# Reshaping a nanobody interface against a UPF0235 protein

The target was the UPF0235 protein SAMN05421760_101452 from Gammaproteobacteria, and the binder was a 112-residue nanobody.

Target sequence, possibly one domain of the protein: MSFYQWRGDVLTLSCHIQPKSSRNEIVGLYDDSVKIRITAPPVDGKANAHLIKILAKLFGVSKSAVTITSGESGRKKVVRIEDPGKLPELLNIERT

Starting nanobody: EVQLVESGGGLVQAGGSLRLSCVASGINPGLEYVAWYRQPPGNERDWVATIVGDLLMYADSVKGRFTVSRDNAKNTLYLQMNSLEPEDTATYYCWDYNRRIWGQGTLVTVSS

A model of the two together, with the target as the first chain:
């Protein structure tokens, strides 16, 4: 099973989110997902908005290019990233 | 133009600590998306840690031992290295993803 998938220039990531952490960190792979710690609390969409902002910076795209397509209310989320400009080394994402 | 200069390398005993600095200078020298890499003797340059905004990432080999941080007022990227092992021996470089520039490197030697 793979934590990421390409459909054209769109990257889809399976993520496991740990909110209300002491720091923002890409921890690594965890149960076929990317484990991500975020400082934002898990209330009123703050965690989702914070995650979108973080991923936009990480992948070198605007926030509008990042969409949570599944798991908006849970800790397991699927995220779409349109045409990423950068790919983080830790995740070893290969472009097709 | 911006230049990156690493410092803080040296000889240290296994189990010891070092703090590396990477100072950016020049016009608009802010460090937003930056990393530490290292090149062990006779080997390729390996990724160590990245900071982008407030987001941190670490290679598995250094997790729990190394901490990357940044002082925006001083345009300086830091790498705090604890519990050093001989395998950490390398020339350490900073890399700026946005400007696509390397520093000149600082040598770290960890003896047993």
């Amino acid at each position: 099973m793979s934590f990421y998938q390409w459909r054209g220039d769109v990257l889809t990531l399976s993520c496991h989110i740990q909110p209300k952490s002491s720091r923002n960190e890409i921890v690594g792979l965890y149960d076929d997902s990317v484990k991500i710690r975020i400082t934002a609390p898990p209330v009123d969409g703050k965690a989702n908005a914070h995650l979108i902002k973080i991923l936009a910076k990480l992948f070198g795209v605007s926030k509008s290019a990042v969409t949570i397509t599944s798991g908006e209310s849970g800790r397991k989320k699927v995220v779409r990233i349109e045409d990423p400009g950068k790919l983080p080394e830790l995740l070893n994402i290969e472009r097709t | 133009e911006v230049q990156l200069v690493e410092s803080g390398g040296g000889l240290v005993q296994a189990g010891g600590s070092l703090r590396l600095s990477c100072v950016a200078s020049g016009i608009n020298p802010g460090l937003e998306y930056v990393a530490w890499y290292r090149q062990p003797p006779g080997n390729e340059r390996d990724w160590v840690a990245t900071i982008v905004g407030d987001l941190l990432m670490y290679a598995d080999s250094v997790k729990g031992r190394f901490t990357v941080s940044r002082d925006n007022a001083k345009n300086t990227l830091y790498l705090q290295m604890n519990s050093l092992e001989p395998e950490d021996t390398a020339t350490y470089y900073c890399w700026d993803y946005n400007r696509r520039i390397w520093g000149q490197g600082t040598l770290v030697t960890v003896s047993s």

Residues are numbered sequentially along each chain, not by an antibody scheme. The site on the target comprised a strand (Glu25, Ile26, Val27), helical residues (Ile54, Lys57, Leu58, Glu89, Leu90) and loop residues (Arg23, Asn24, Lys86, Pro88). The nanobody met it with all three CDR loops and part of its framework.

All structures and binding changes described here were predicted by computation, not observed. Each mutant carried substitutions in the nanobody and was compared with the parent sequence, the best design up to that point. Substitutions were carried forward only where stated.

## Mutant 1

When Thr50His, Tyr58His and Asn98Asp were introduced, the predicted verdict for binding was severe impairment. In the parent, CDR2 residues Thr50 and Tyr58 only grazed the target, while Asn98 in CDR3 hydrogen-bonded to target Lys86. Aspartate might have suited that lysine, but the mutant had no reliable binding pose, so the contacts could not show what caused the loss.

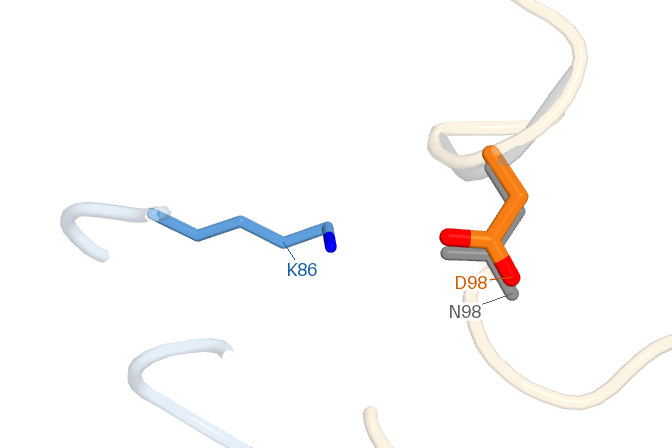
Asn98Asp beside target Lys86, overlaid on the parent pose, with the old side chain gray, the new one orange and the target's residues blue. The close-ups each come from a single predicted structure, whose polar contacts are dashed; only those that persist from model to model count as bonds in the text.

## Mutant 2

Within the binder, Val52Phe, Leu56Tyr and Tyr97Glu decreased the predicted affinity. In CDR2, Val52 had rested against target Lys57, whereas the larger Phe52 reached target Leu58, Pro88 and Leu90. Tyr56 kept the leucine's contacts. In CDR3, Glu97 hydrogen-bonded to the backbone of target Glu89 but brought two negative charges together.

The pose shifted, making some new contacts but separating framework Tyr37 and Trp47 from target Glu89. Charge repulsion, the added bulk or both may have been responsible.

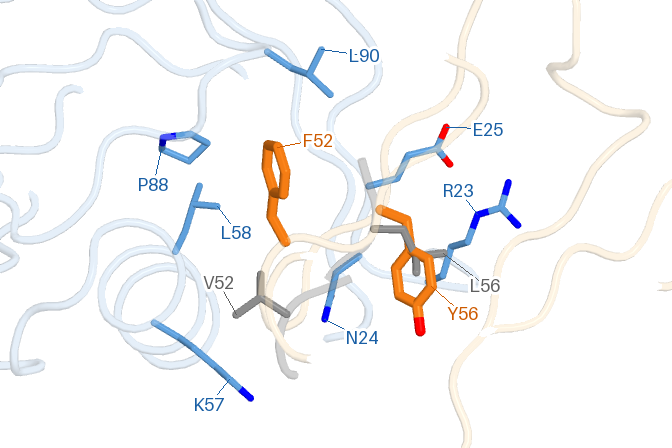
Leu56Tyr and Val52Phe with target Arg23, Asn24, Glu25, Lys57, Leu58, Pro88 and Leu90.

## Mutant 3

For Val52Leu, Leu56Asn and Tyr97Trp, the computed call was far worse. The parent's Leu56 lay against target Arg23 and formed backbone hydrogen bonds with target Asn24 and Ile26. Asparagine is less inclined to such strand-like pairing, and the other two substitutions added bulk near target Lys57 and Glu89. No dependable complex emerged to distinguish these possibilities.

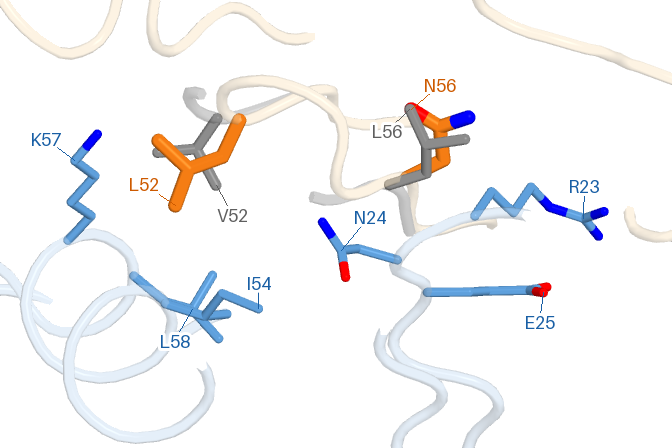
Leu56Asn and Val52Leu with target Arg23, Asn24, Glu25, Ile54, Lys57 and Leu58.

## Mutant 4

The Leu55Ile, Met57Ile and Tyr58Met mutant showed much poorer predicted binding. In CDR2, Leu55 had nestled among target Asn24, Glu25, Ile26, Ile54 and Leu58, but Ile55 reached only Ile26 and Ile54. Binder Ile57 also lost target Leu58, and Met58 remained peripheral. Isoleucine branches close to the backbone and probably filled this surface less well, a loss that a new hydrogen bond from binder Asp54 to target Asn24 did not offset.

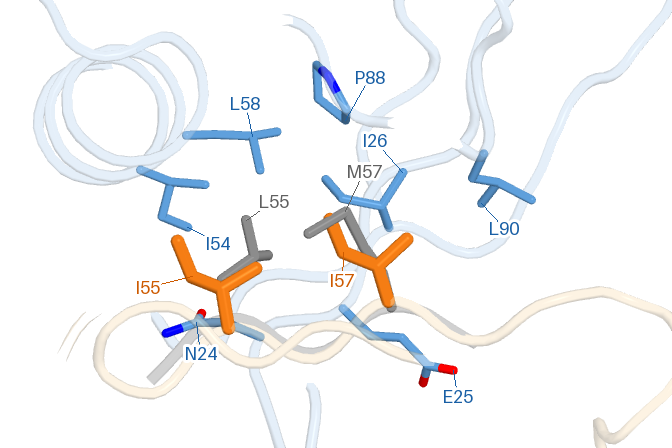
Leu55Ile and Met57Ile with target Asn24, Glu25, Ile26, Ile54, Leu58, Pro88 and Leu90.

## Mutant 5

With Tyr33Glu, Asp54Thr and Leu56Tyr, the nanobody was expected to bind far more loosely. Tyr33 in CDR1 had hydrogen-bonded to the backbone of target Leu58 and laid its ring against Leu58 and Lys86, while binder Asp54 only brushed target Asn24. Losing the ring was a plausible cause, although the mutant could not be placed with confidence.

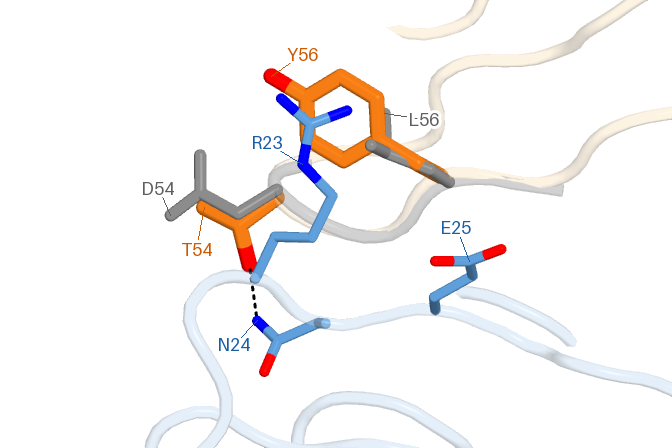
Leu56Tyr and Asp54Thr with target Arg23, Asn24 and Glu25.

## Mutant 6

The affinity prediction for Glu32Trp, Asp54Ser and Tyr58Asp was a steep decline from the parent sequence. Tryptophan removed the CDR1 charge that had formed a salt bridge with target Lys57, and Asp58 put an acid at a position near target Glu25. Either could have hurt, but the model settled on no convincing pose.

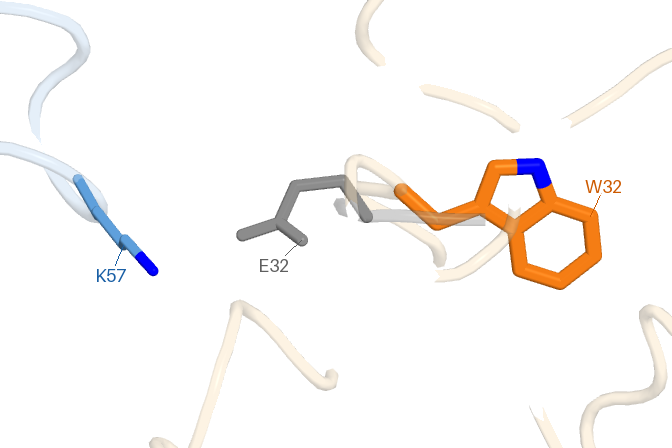
Glu32Trp beside target Lys57, overlaid on the parent pose.

## Mutant 7

Introducing Gly53Ile, Leu55Ile and Tyr97Phe greatly impaired predicted binding. The mutant replaced a flexible CDR2 glycine near target Lys57, reshaped the well-packed Leu55 and removed the hydroxyl with which Tyr97 could bond to target Glu89. Its pose was uncertain. Leu55Ile had also appeared in mutant 4, which made it a suspect without isolating it.

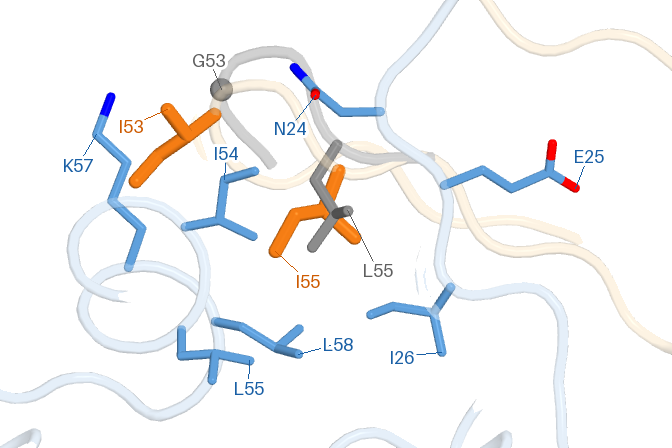
Leu55Ile and Gly53Ile overlaid on the parent pose, near target Asn24, Ile26, Ile54, Lys57 and Leu58.

## Mutant 8

Together, Tyr33Phe, Thr50Ser and Tyr58Gln sharply decreased the modelled affinity. Phenylalanine kept the ring at binder position 33 but lacked the hydroxyl for bonding to the backbone of target Leu58. The other two positions had made only glancing contacts, though they may have supported CDR2. Without a trustworthy pose, the cause stayed open.

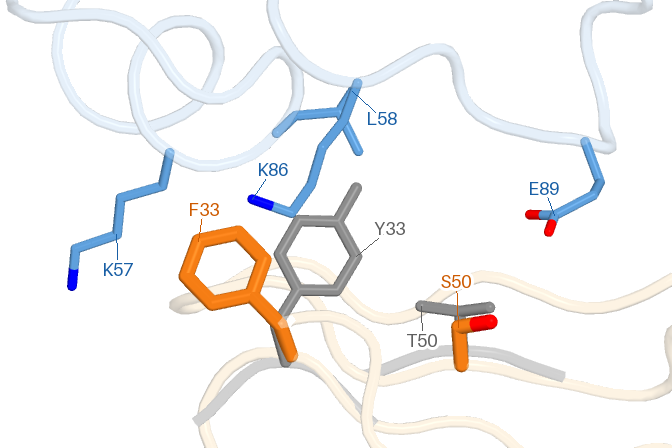
Tyr33Phe and Thr50Ser overlaid on the parent pose, with target Lys57, Leu58, Lys86 and Glu89.

## Mutant 9

For Tyr97Asp alone, the computed call was better. Tyr97 in CDR3 had touched and hydrogen-bonded to target Glu89, whereas Asp97 formed a salt bridge with target Lys86. The new charge pair apparently outweighed the loss of those contacts and of the one between binder Leu56 and target Arg23. The longer glutamate in mutant 2 had instead ended up beside target Glu89, suggesting that reach mattered as well as charge. This mutant became the parent sequence.

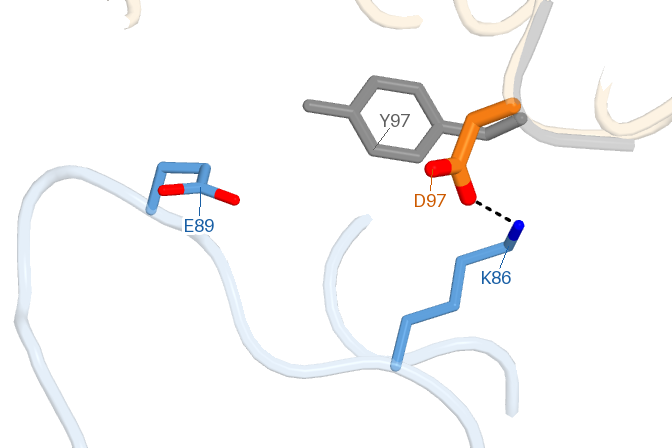
Tyr97Asp with target Lys86 and Glu89.

## Mutant 10

The Glu32Asp, Met57Gln and Arg100Lys mutant showed better predicted binding. The shorter Asp32 preserved the salt bridge with target Lys57. Gln57, unbranched like methionine, still lay against target Ile26 and Leu90 but no longer reached Leu58. Binder Leu56 regained target Arg23 and added Glu25, while Lys100 in CDR3 came near the like charge of target Lys86.

The extra packing may have helped, but no single substitution could be credited. All three entered the parent sequence.

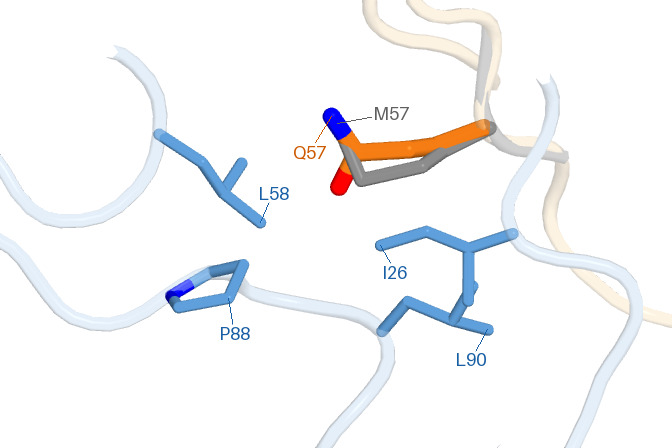
Met57Gln with target Ile26, Leu58, Pro88 and Leu90.

## Mutant 11

With Pro29Ser, Gly53Asp and Arg99Ala, the nanobody was predicted to hold the target much more loosely. Neither Pro29 in CDR1 nor Arg99 in CDR3 had a stable target contact, and Gly53 only skimmed target Lys57. The contacts did not explain the result, and no reliable pose was found. Removing the proline may have loosened CDR1.

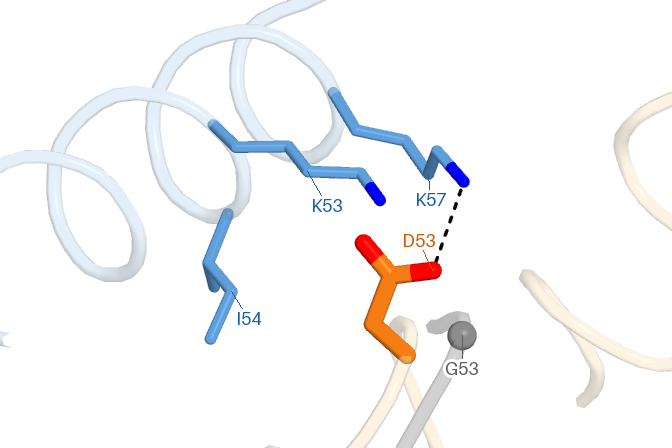
Gly53Asp with target Lys53, Ile54 and Lys57.

## Mutant 12

The affinity prediction for Tyr33Val, Val52Asn and Asp97Glu was a large decline. The first two substitutions took away nonpolar surface that had covered target Leu58 and the neighboring lysines. The third lengthened the acid paired with target Lys86. Each was a plausible cost, but the modelled complex was too uncertain to separate them.

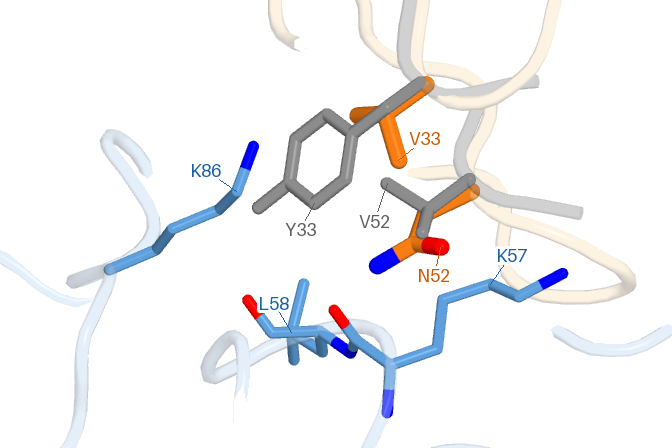
Tyr33Val and Val52Asn overlaid on the parent pose, with target Lys57, Leu58 and Lys86.

## Mutant 13

When Val34Ala, Gly53Asp and Arg99Ala were introduced, the predicted verdict was improvement. Where glycine had hardly reached target Lys57, Asp53 pressed against it and formed a salt bridge, joining binder Asp32 at that lysine. Neither alanine made a lasting target contact, but binder Lys100 no longer sat close to target Lys86. All three substitutions joined the parent sequence.

Mutant 11 had shared Gly53Asp and Arg99Ala, so the contrast lay in Pro29Ser being harmful, Val34Ala being helpful, or both. Positions without direct contacts could evidently decide an outcome.

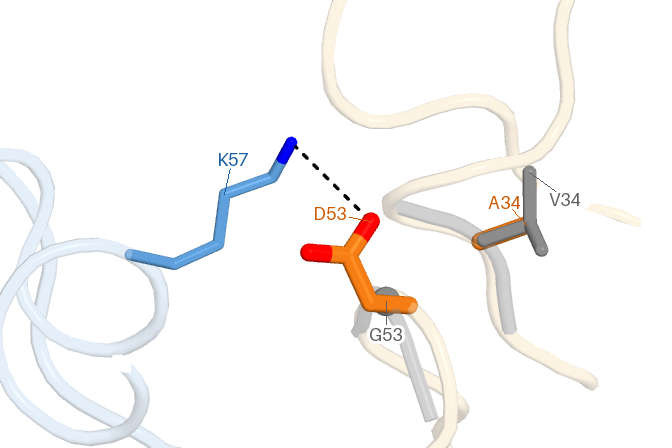
Gly53Asp and Val34Ala with target Lys57.

## Mutant 14

Within the binder, Tyr33Asp, Asp54Ser and Gln57Leu greatly decreased the computed affinity. Leucine looked chemically suited to target Ile26 and Leu90. However, the mutant also gave up the Tyr33 ring and Asp54, which by now hydrogen-bonded to target Asn24. No credible pose remained, and any merit of the leucine could not be judged.

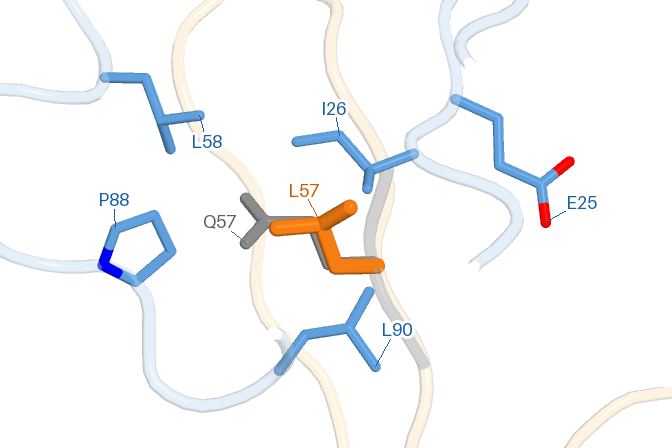
Gln57Leu overlaid on the parent pose, with target Glu25, Ile26, Leu58, Pro88 and Leu90.

## Mutant 15

For Tyr33Asp, Asp54Thr and Leu55Tyr, the computed call was far worse. Besides replacing Tyr33 and Asp54 again, this mutant put a large ring where leucine had fitted among target Ile26, Ile54 and Leu58. Crowding was possible, though there was no firm pose in which to check it.

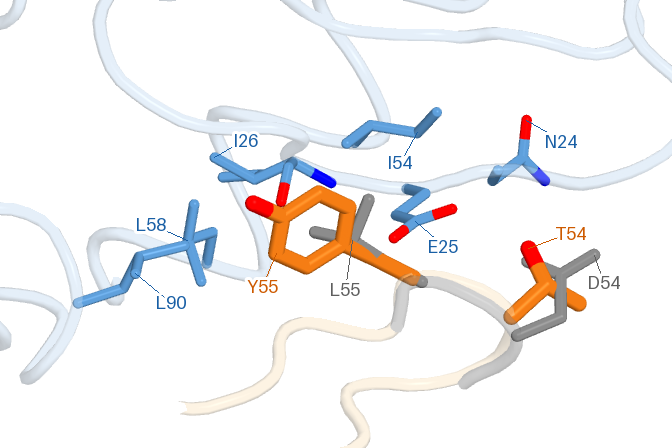
Leu55Tyr and Asp54Thr overlaid on the parent pose, near target Asn24, Ile26, Ile54 and Leu58.

## Mutant 16

The Tyr33Glu mutant showed much poorer predicted binding. This one substitution was enough to leave the nanobody without a reliable pose. Glutamate could neither donate tyrosine's hydrogen bond to the backbone of target Leu58 nor supply a ring against Leu58 and Lys86. The result suggested that losing Tyr33 had also contributed in mutants 5, 8, 12, 14 and 15.

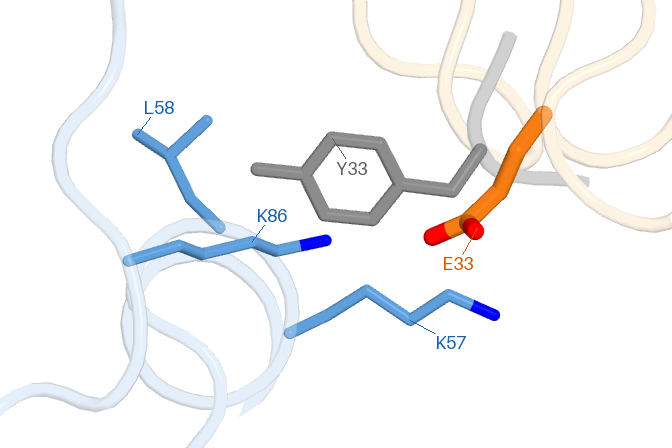
Tyr33Glu with target Lys57, Leu58 and Lys86.

## Mutant 17

With Leu56Ile alone, the nanobody was expected to bind far more loosely. Leu56 had rested on target Arg23 and Glu25 while its backbone paired with Asn24 and Ile26. Isoleucine normally suits strands, yet no dependable complex was obtained. Side-chain shape may have mattered here, consistent with the losses in mutants carrying tyrosine or asparagine at this position.

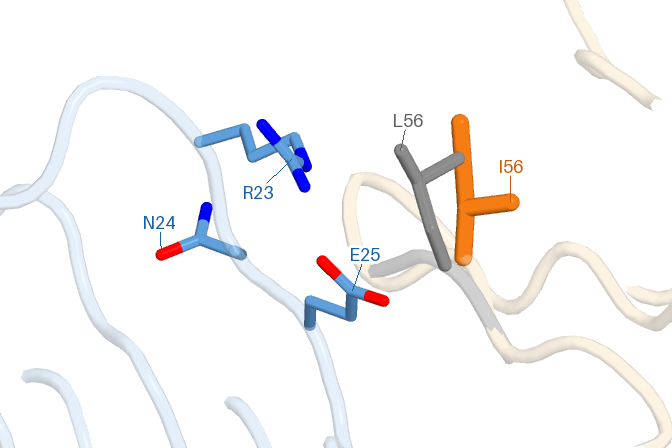
Leu56Ile overlaid on the parent pose, with target Arg23, Asn24 and Glu25.

## Mutant 18

The affinity prediction for Asp32Ser, Tyr33Arg and Leu55Val was a steep decline from the parent sequence. Serine removed a salt bridge to target Lys57, arginine brought positive charge to a position beside target Lys86, and valine offered less reach toward target Ile26, Ile54 and Leu58. All three seemed unfavorable, although the mutant's placement was unresolved.

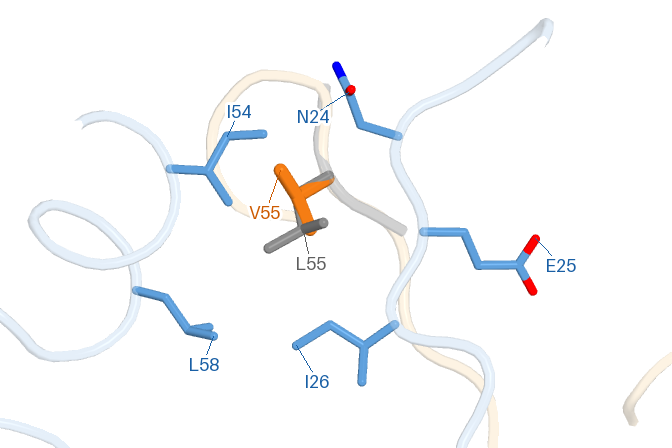
Leu55Val overlaid on the parent pose, with target Asn24, Glu25, Ile26, Ile54 and Leu58.

## Mutant 19

Introducing Asp32Thr, Asp53Glu and Leu55Pro severely impaired predicted binding. Of the acids paired with target Lys57, one was removed and the other lengthened. Proline replaced the well-packed leucine and may have distorted the backbone next to binder Leu56, where CDR2 paired with the target strand. The model offered no secure pose to confirm this.

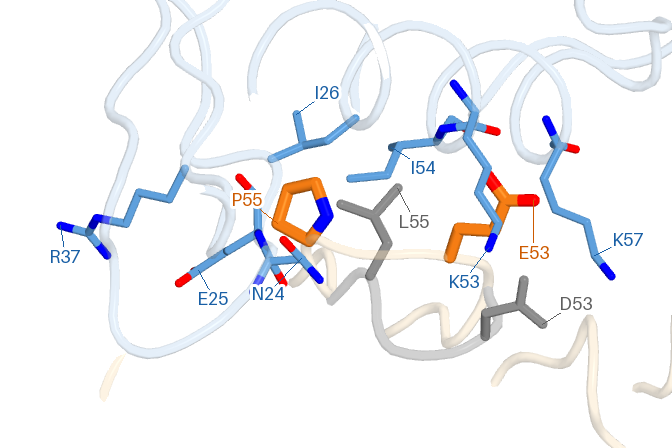
Leu55Pro and Asp53Glu near target Asn24, Glu25, Ile26, Ile54 and Lys57.

## The resulting design

Mutant 13 was the best design overall, with a confidently modelled interface and far better predicted binding than the starting nanobody. It carried Glu32Asp, Val34Ala, Gly53Asp, Met57Gln, Tyr97Asp, Arg99Ala and Arg100Lys.

Final sequence: EVQLVESGGGLVQAGGSLRLSCVASGINPGLDYAAWYRQPPGNERDWVATIVDDLLQYADSVKGRFTVSRDNAKNTLYLQMNSLEPEDTATYYCWDDNAKIWGQGTLVTVSS

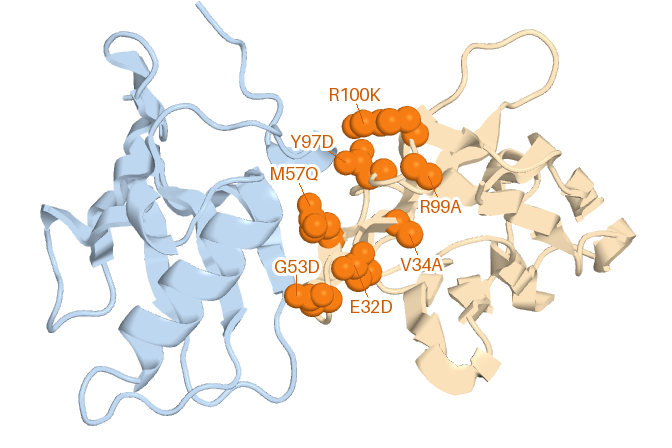
The whole final complex, with the target pale blue, the binder pale orange and the side chains that differ from the start as orange spheres.

## What this target wants from a binder

The predictions favored short acidic side chains facing the target's lysines: binder Asp32 and Asp53 at target Lys57, and binder Asp97 at target Lys86. Only Asp97 was tested alone.

They also favored keeping binder Tyr33, with its ring and hydroxyl at target Leu58, and Leu56, with its backbone paired to target Asn24 and Ile26. A single substitution at either position caused a large predicted loss. Evidence from combined substitutions supported leucine at binder position 55 against target Ile26, Ile54 and Leu58, along with Val52, Asp54 and an unbranched side chain at 57. Framework Tyr37, Trp47 and Lys63 completed the interface at target Glu89, Leu90 and Val27, but were never varied.

The predictions argued against replacing Tyr33 or reshaping either CDR2 leucine, even to isoleucine. More tentatively, they discouraged placing a long acid beside target Glu89 and removing binder Pro29.